# A nanobody against an anti-sigma factor antagonist, change by change

Let's begin with a phenylalanine. It sat in a loop of our target, the anti-sigma factor antagonist from an Acidobacteriota bacterium, where it formed a greasy patch with side chains from a neighbouring helix. Every structure here was computed, and every verdict on binding was read from those models, with nothing measured.

The target: MMQIEVIEDESQHVVIVGLSGRMDSSNSRAFEEKMVNLIQAGKTRMVVDCAQLQYISSAGLRVFLMAAKQLTMAKGKLILASLNDDVRQVFNLTGFSSIFQICDSREEAIRNHGD

The starting nanobody: QVQLVESGGGLVQAGGSLRLSCAASGYTDSLEVYGWFRQAPGKEREGVAAMFPGYGLTLYADSVKGRFTISRDKGKNTVYLQMDSLKPEDTATYYCAASDDPVADPADRQWGQGTQVTVSS

Predicted complex (target, then binder):
Amino acid sequence: MMQIEVIEDESQHVVIVGLSGRMDSSNSRAFEEKMVNLIQAGKTRMVVDCAQLQYISSAGLRVFLMAAKQLTMAKGKLILASLNDDVRQVFNLTGFSSIFQICDSREEAIRNHGD
Amino acid sequence: QVQLVESGGGLVQAGGSLRLSCAASGYTDSLEVYGWFRQAPGKEREGVAAMFPGYGLTLYADSVKGRFTISRDKGKNTVYLQMDSLKPEDTATYYCAASDDPVADPADRQWGQGTQVTVSS
Repeated sequence: MMQIEVIEDESQHVVIVGLSGRMDSSNSRAFEEKMVNLIQAGKTRMVVDCAQLQYISSAGLRVFLMAAKQLTMAKGKLILASLNDDVRQVFNLTGFSSIFQICDSREEAIRNHGD
Repeated sequence: QVQLVESGGGLVQAGGSLRLSCAASGYTDSLEVYGWFRQAPGKEREGVAAMFPGYGLTLYADSVKGRFTISRDKGKNTVYLQMDSLKPEDTATYYCAASDDPVADPADRQWGQGTQVTVSS
């Protein structure tokens, strides 16, 4: 079961996508559609806040690859925040932890979008 | 089955350049990710650069952005890592890895034997 929350910080021109619960093949498409729609609407300074994300499958990881592709095409930036130890281990094992920008908190991720 | 062979490592002065090659043979048409990893003495192996052909995407570790470039010559089934502006901190054994699954666990990837890069001050 997964919930997706979208918060638009107009003052920082940042969109925050909050993930809660467990991401798997049954719900990763909803996350992908949300991300694509935001990027197509011009929201290219993005944070994915994983503070309440407990689990991620390979289907979920592929959404991060698709989002990275779309943001690269749009000259935008994707920052991940607040990965717990289990989710971080998945990113470590795939090598994603070295090549995605990951911050300890939502607030740090927002600052790293700042110039 | 895919086999990977790295070459091009060596000793180079700080500020210099080096190009690593990873020649792939076997069932290479199915590969969906190529990666370069490195391991310095006393440290854990870390990802340096990745190329995802099906996504048209390349990604780099922050420590090498703007200095390293991953590329591929599909005709030669070879992936390259161009390393410019080398620093002593880049000294490590560099490994090529590939998989038909872009999110494969490292244990499920094919790995080369590694090539040593040493950057002297």

Numbering ran sequentially along each chain, without an antibody scheme. Our phenylalanine was the target's Phe96, met by the binder's Phe52 from CDR2 and Val103 from CDR3. The nanobody's framework leaned against target Gly95 and Ser98. Each round started from the best design so far, which I'll call the baseline.

## Val33→Tyr, Asp105→Leu and Asp108→Glu

With Val33→Tyr, Asp105→Leu and Asp108→Glu, predicted binding was stronger, and this became the baseline. Binder positions 33 and 108 had no lasting target contact before or after. In CDR3, Asp105 had grazed target Leu93, while leucine brushed Thr94 as well. A nonpolar neighbour may have suited Leu93, though no change was tested alone.

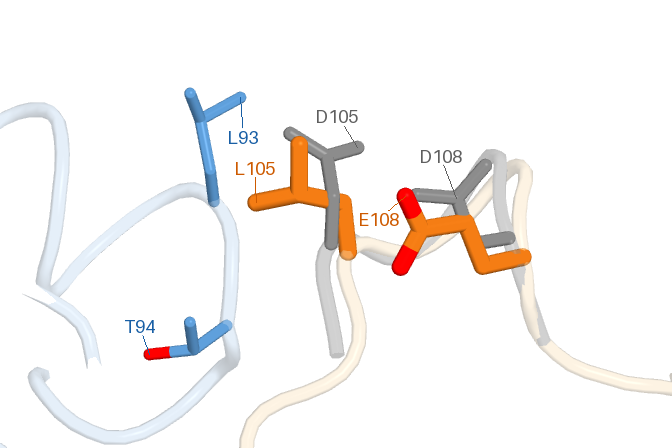
Asp105→Leu and Asp108→Glu near target Leu93 and Thr94, with old side chains gray, new ones orange and target residues blue. The close-ups each come from a single predicted structure, whose polar contacts are dashed; the text follows the consensus of the predictions, so the two can differ.

## Tyr55→Val, Val103→Gly and Arg109→Tyr

Tyr55→Val, Val103→Gly and Arg109→Tyr came out far behind in the prediction. Tyr55 had covered target Leu65 and Met66, Val103 had nestled among Ser58, Leu61, Arg62 and Phe96, and Arg109 had hydrogen-bonded to Thr94's backbone. The variant could not be placed reliably, perhaps because so much packing surface was gone.

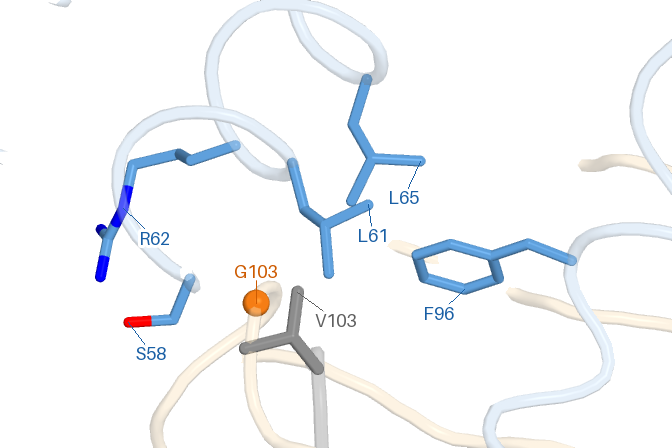
Val103→Gly among target Ser58, Leu61, Arg62 and Phe96.

## Ala50→Ile and Leu105→Arg

Predicted binding was much weaker with Ala50→Ile and Leu105→Arg. Both side chains made fuller contact, isoleucine with target Ile99 and arginine with Leu93. Meanwhile, binder Leu57 reached target Lys69, and binder Leu59 lost target Phe100. The added bulk may have shifted how CDR2 sat.

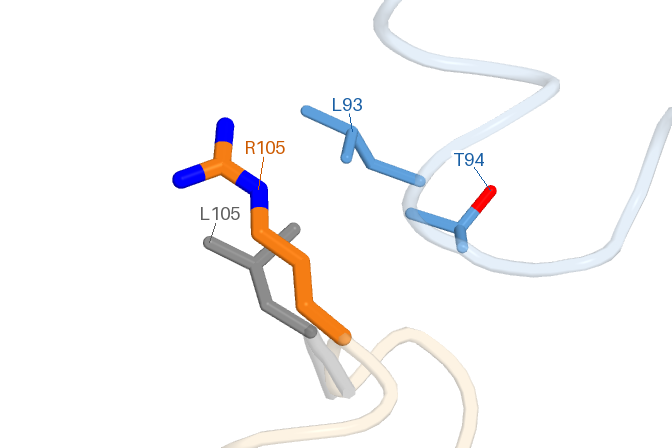
Leu105→Arg beside target Leu93 and Thr94.

## Phe52→His

Phe52→His, on its own, weakened predicted binding sharply. The phenylalanine had spanned target Leu65, Phe96 and Ile99, and with histidine the model found no convincing arrangement. A smaller, more polar ring was probably a poor partner for that oily surface.

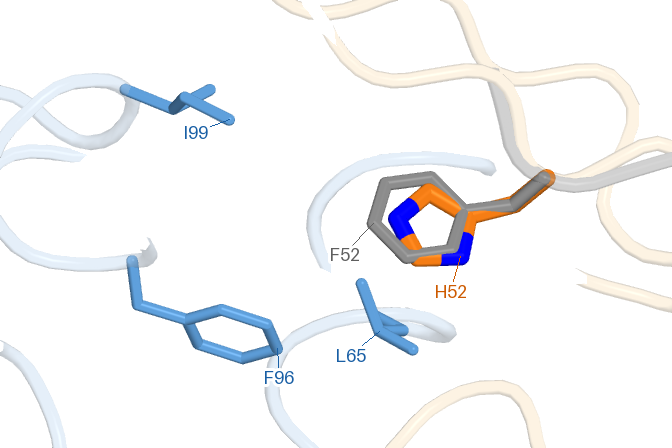
Phe52→His facing target Leu65, Phe96 and Ile99.

## Tyr55→Ser, Leu59→Ile and Ala104→Thr

The round combining Tyr55→Ser, Leu59→Ile and Ala104→Thr fell far behind in the prediction. Tyr55 had rested on the target helix, Leu59 on Ile99 and Phe100, and Ala104 had skimmed Thr94. Losing the ring or adding branches near the backbone could have spoiled the fit, but the new placement was too uncertain to tell.

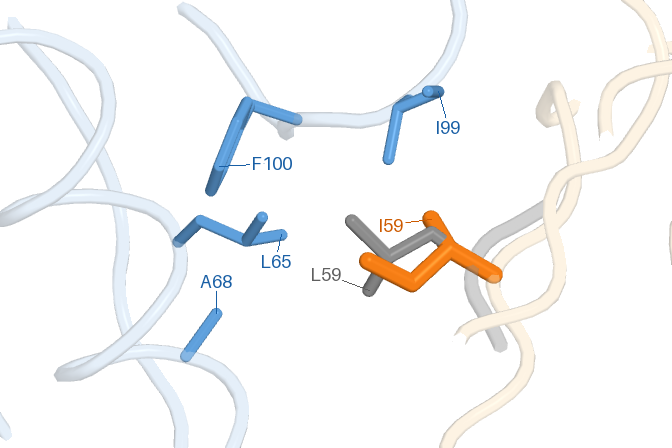
Leu59→Ile near target Ile99 and Phe100.

## Pro102→Thr and Arg109→Tyr

Pro102→Thr with Arg109→Tyr gave much weaker predicted binding. Tyrosine kept the hydrogen bond to target Thr94 but lost arginine's packing there. Threonine only brushed target Leu65, where proline had sat snugly. Binder Pro106 gained target Thr94, while Val103 slipped off Phe96, suggesting that CDR3 had rearranged.

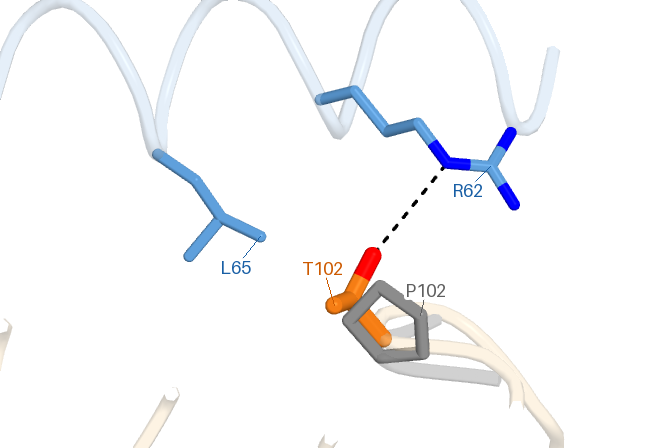
Pro102→Thr beside target Arg62 and Leu65.

## Asp101→Ile and Arg109→Pro

After Asp101→Ile and Arg109→Pro, the design trailed far behind in the prediction. The changes removed Asp101's salt bridge to target Arg62 and Arg109's hydrogen bond to Thr94, and no dependable complex emerged. Proline may also have distorted the loop, but this round could not separate those effects.

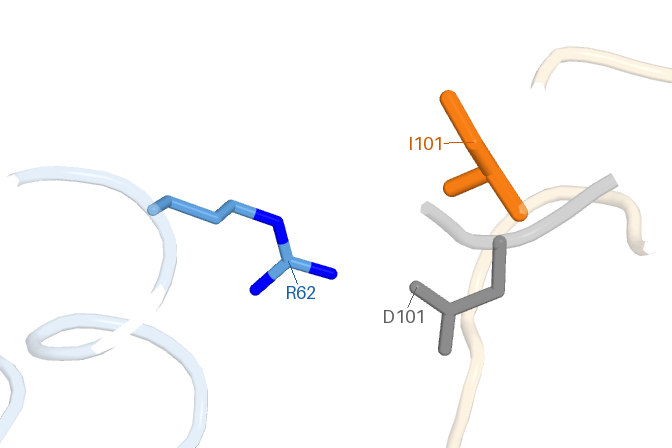
Asp101→Ile near target Arg62, with the variant laid onto the earlier pose.

## Leu59→Arg

Leu59→Arg made predicted binding weaker. Arginine still lay against target Ile99 and even hydrogen-bonded to its backbone, but leucine's contact with Phe100 disappeared. The new bond apparently did not repay the lost nonpolar packing.

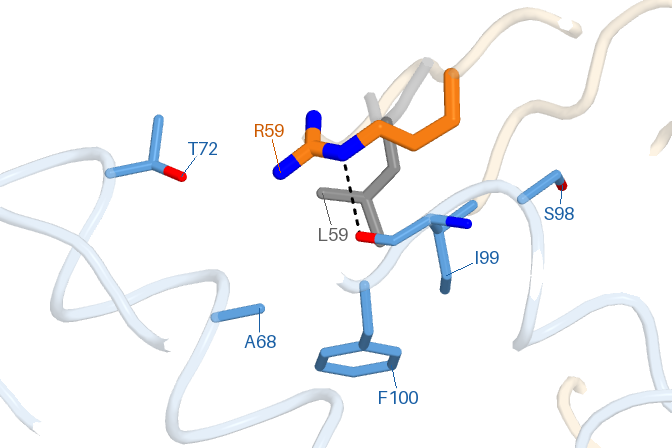
Leu59→Arg with target Ser98, Ile99 and Phe100.

## Asp101→Lys and Pro106→Ala

Asp101→Lys and Pro106→Ala came out ahead in the prediction, and both were carried forward. Lysine gave up the salt bridge to target Arg62 and found no steady partner. Alanine traded proline's packing against target Leu93 for a hydrogen bond between the backbones. Remember that proline lacks the amide hydrogen needed to donate such a bond. Supplying it plausibly helped, and the salt bridge was dispensable in this pairing.

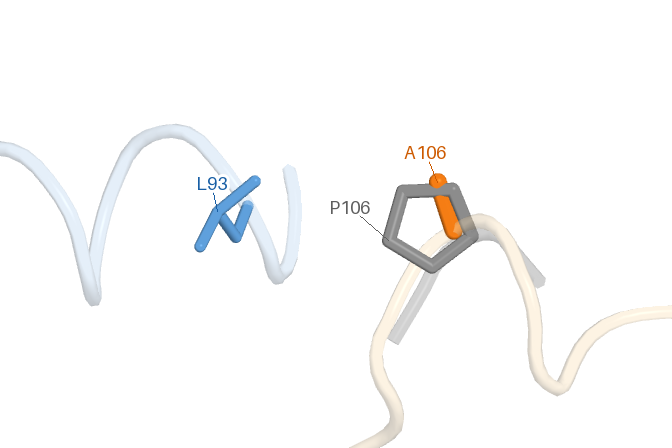
Pro106→Ala beside target Leu93.

## Ala104→Asp

Ala104→Asp left predicted binding about the same, so the baseline kept alanine. Either residue only grazed target Leu93 and Thr94, and the added charge could presumably stay in water.

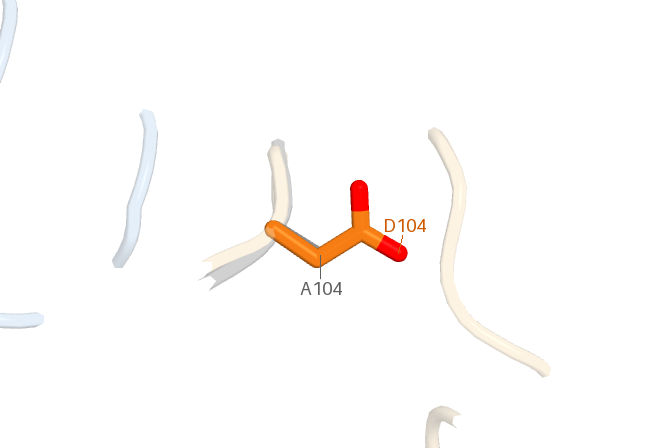
Ala104→Asp, with no target residue close enough to draw.

## Leu57→Ile and Arg109→Ala

Predicted binding dropped steeply with Leu57→Ile and Arg109→Ala. Leu57 had lain against target Leu65 and Ala68, and Arg109 had bonded to Thr94's backbone. The variant's position was unresolved, but alanine's side chain could not make that bond, and isoleucine may have fitted the helix less well.

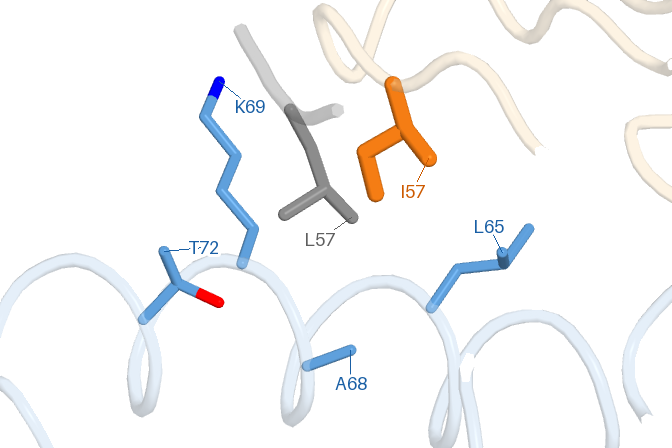
Leu57→Ile along target Leu65, Ala68, Lys69 and Thr72.

## Ala106→Gly and Glu108→Asp

Ala106→Gly and Glu108→Asp finished behind the baseline in the prediction. Position 108 still made no steady contact, while glycine lost the backbone bond to target Leu93. Glycine had the atoms for that bond, so its flexibility may have let the loop drift.

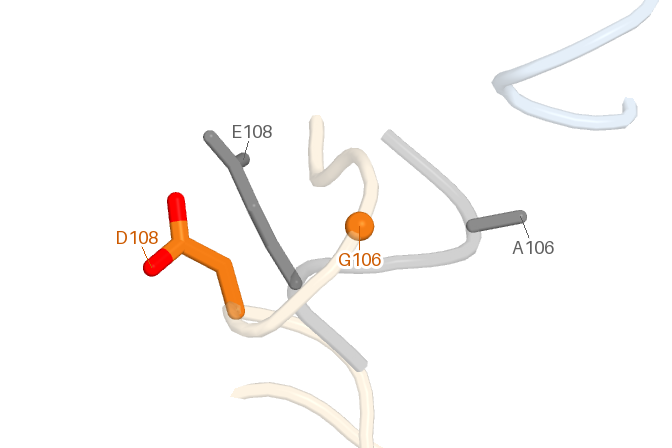
Ala106→Gly and Glu108→Asp, with the old binder laid onto the new pose and no target residue near enough to draw.

## Leu57→Ile, Leu59→Asn and Pro102→Val

Together, Leu57→Ile, Leu59→Asn and Pro102→Val greatly weakened predicted binding. The leucines had covered target Leu65, Ala68, Ile99 and Phe100, with Pro102 lightly touching the patch nearby. No trustworthy pose remained to inspect, though polar asparagine seemed an unlikely substitute on that surface.

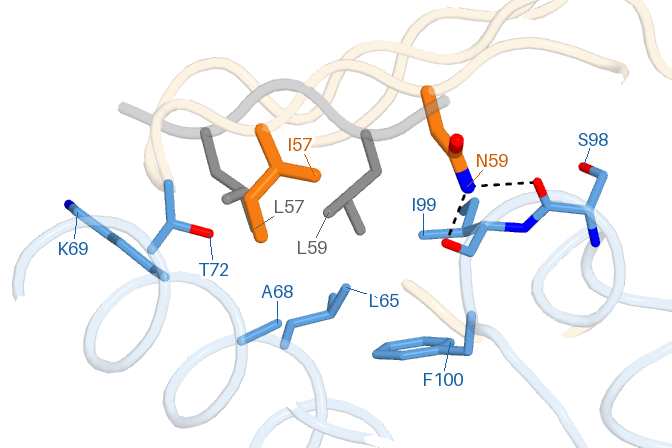
Leu59→Asn and Leu57→Ile facing target Leu65, Ala68, Ile99 and Phe100.

## Tyr55→Trp and Val103→His

The prediction put Tyr55→Trp with Val103→His far behind. Tryptophan kept tyrosine's partners and added target Arg62 and Lys69. Histidine, however, met Ser58 and Ala59, abandoning valine's hold on Leu61 and Phe96. Binder Phe52 also lost target Ile99, and Leu57 moved from Leu65 and Ala68 to Lys69. The larger rings may have levered the binder out of its seat.

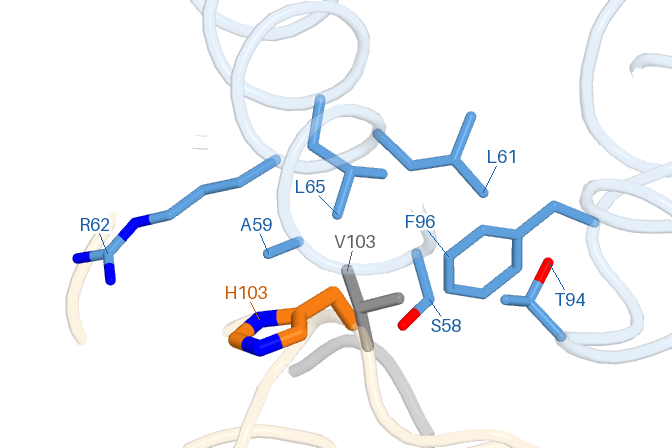
Val103→His among target Ser58, Ala59, Leu61 and Phe96.

## Ala106→Lys

With Ala106→Lys, predicted binding grew stronger, giving a new baseline. Lysine preserved the backbone bond to target Leu93, added a hydrogen bond to Asn92's backbone, and settled against Leu93 and Gly95. A long carbon chain with a charged tip seemed well suited to a stretch offering both nonpolar surface and backbone oxygens.

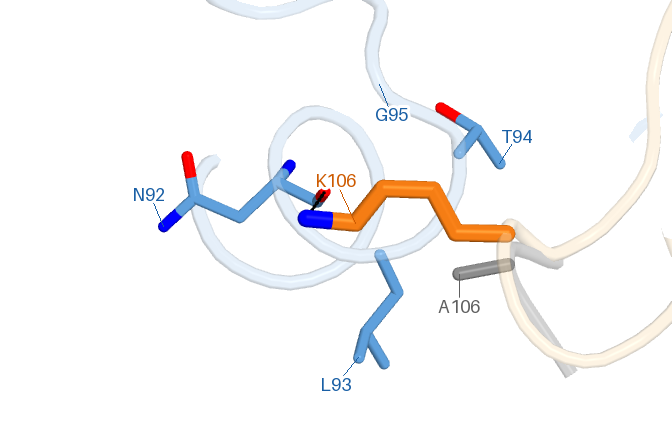
Ala106→Lys beside target Asn92, Leu93, Thr94 and Gly95.

## Phe52→Arg, Pro102→Val and Leu105→Met

Phe52→Arg, Pro102→Val and Leu105→Met produced far weaker predicted binding. Phe52 had covered the patch around target Phe96, Pro102 had skimmed it, and Leu105 had leaned on Leu93. The model could not settle on a complex. A charge at position 52 was a reasonable suspect, given the earlier histidine result there, but it was not isolated.

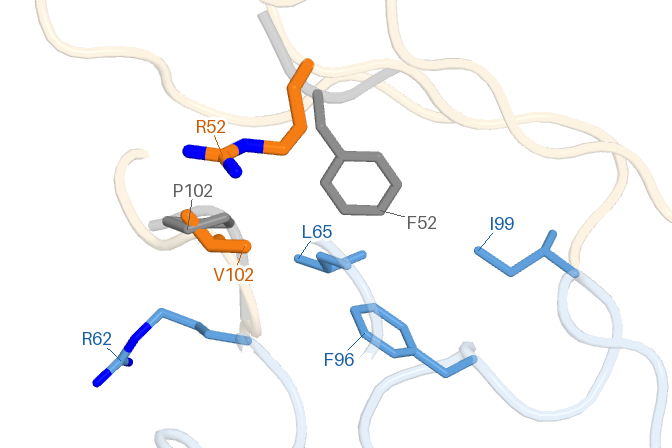
Phe52→Arg and Pro102→Val near target Leu65, Phe96 and Ile99, with the variant laid onto the earlier pose.

## Tyr55→Phe, Val103→Thr and Ala104→Val

Tyr55→Phe, Val103→Thr and Ala104→Val landed far behind in the prediction. Tyr55 had met target Leu65 and Met66, Val103 had tucked against Leu61 and Phe96, and Ala104 had brushed Leu93 and Thr94. Threonine's hydroxyl may have been unwelcome in valine's niche, though without a reliable pose the cause stayed open.

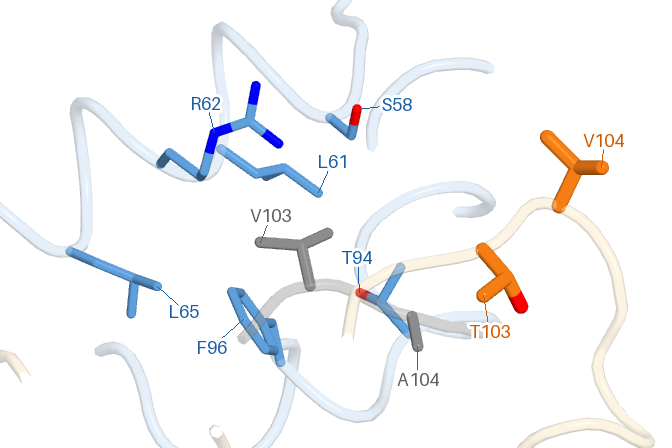
Val103→Thr and Ala104→Val near target Leu61, Thr94 and Phe96, with the variant laid onto the earlier pose.

## What the predictions favored

The best design carried Val33→Tyr, Asp101→Lys, Asp105→Leu, Pro106→Lys and Asp108→Glu. Its predicted binding was far stronger than the starting nanobody's, and its interface was confidently modelled.

Its sequence: QVQLVESGGGLVQAGGSLRLSCAASGYTDSLEYYGWFRQAPGKEREGVAAMFPGYGLTLYADSVKGRFTISRDKGKNTVYLQMDSLKPEDTATYYCAASDKPVALKAERQWGQGTQVTVSS

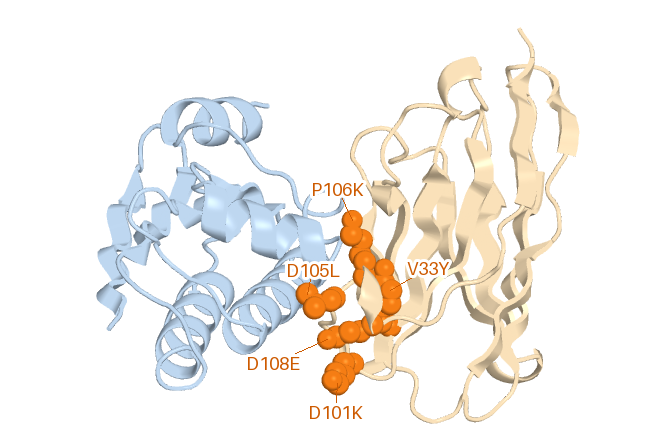
The final complex, with the target pale blue, the binder pale orange and side chains that differ from the start as orange spheres.

So what did this target want? The predictions favored a closely fitted nonpolar face: binder Phe52 and a compact Val103 around target Phe96, Tyr55 and Leu57 along the helix, and Leu59 against Ile99 and Phe100. Single changes supported Phe52 and Leu59, while the others rested on combined changes.

Beside that face, they favored hydrogen bonds to the target's backbone, from Lys106 to Asn92 and Leu93, and probably from Arg109 to Thr94. Binder position 104 tolerated aspartate, and the best design did without a salt bridge to target Arg62. What they disfavored was polarity at binder positions 52 and 59 and, less certainly, resizing Val103, replacing Arg109 or putting glycine at 106.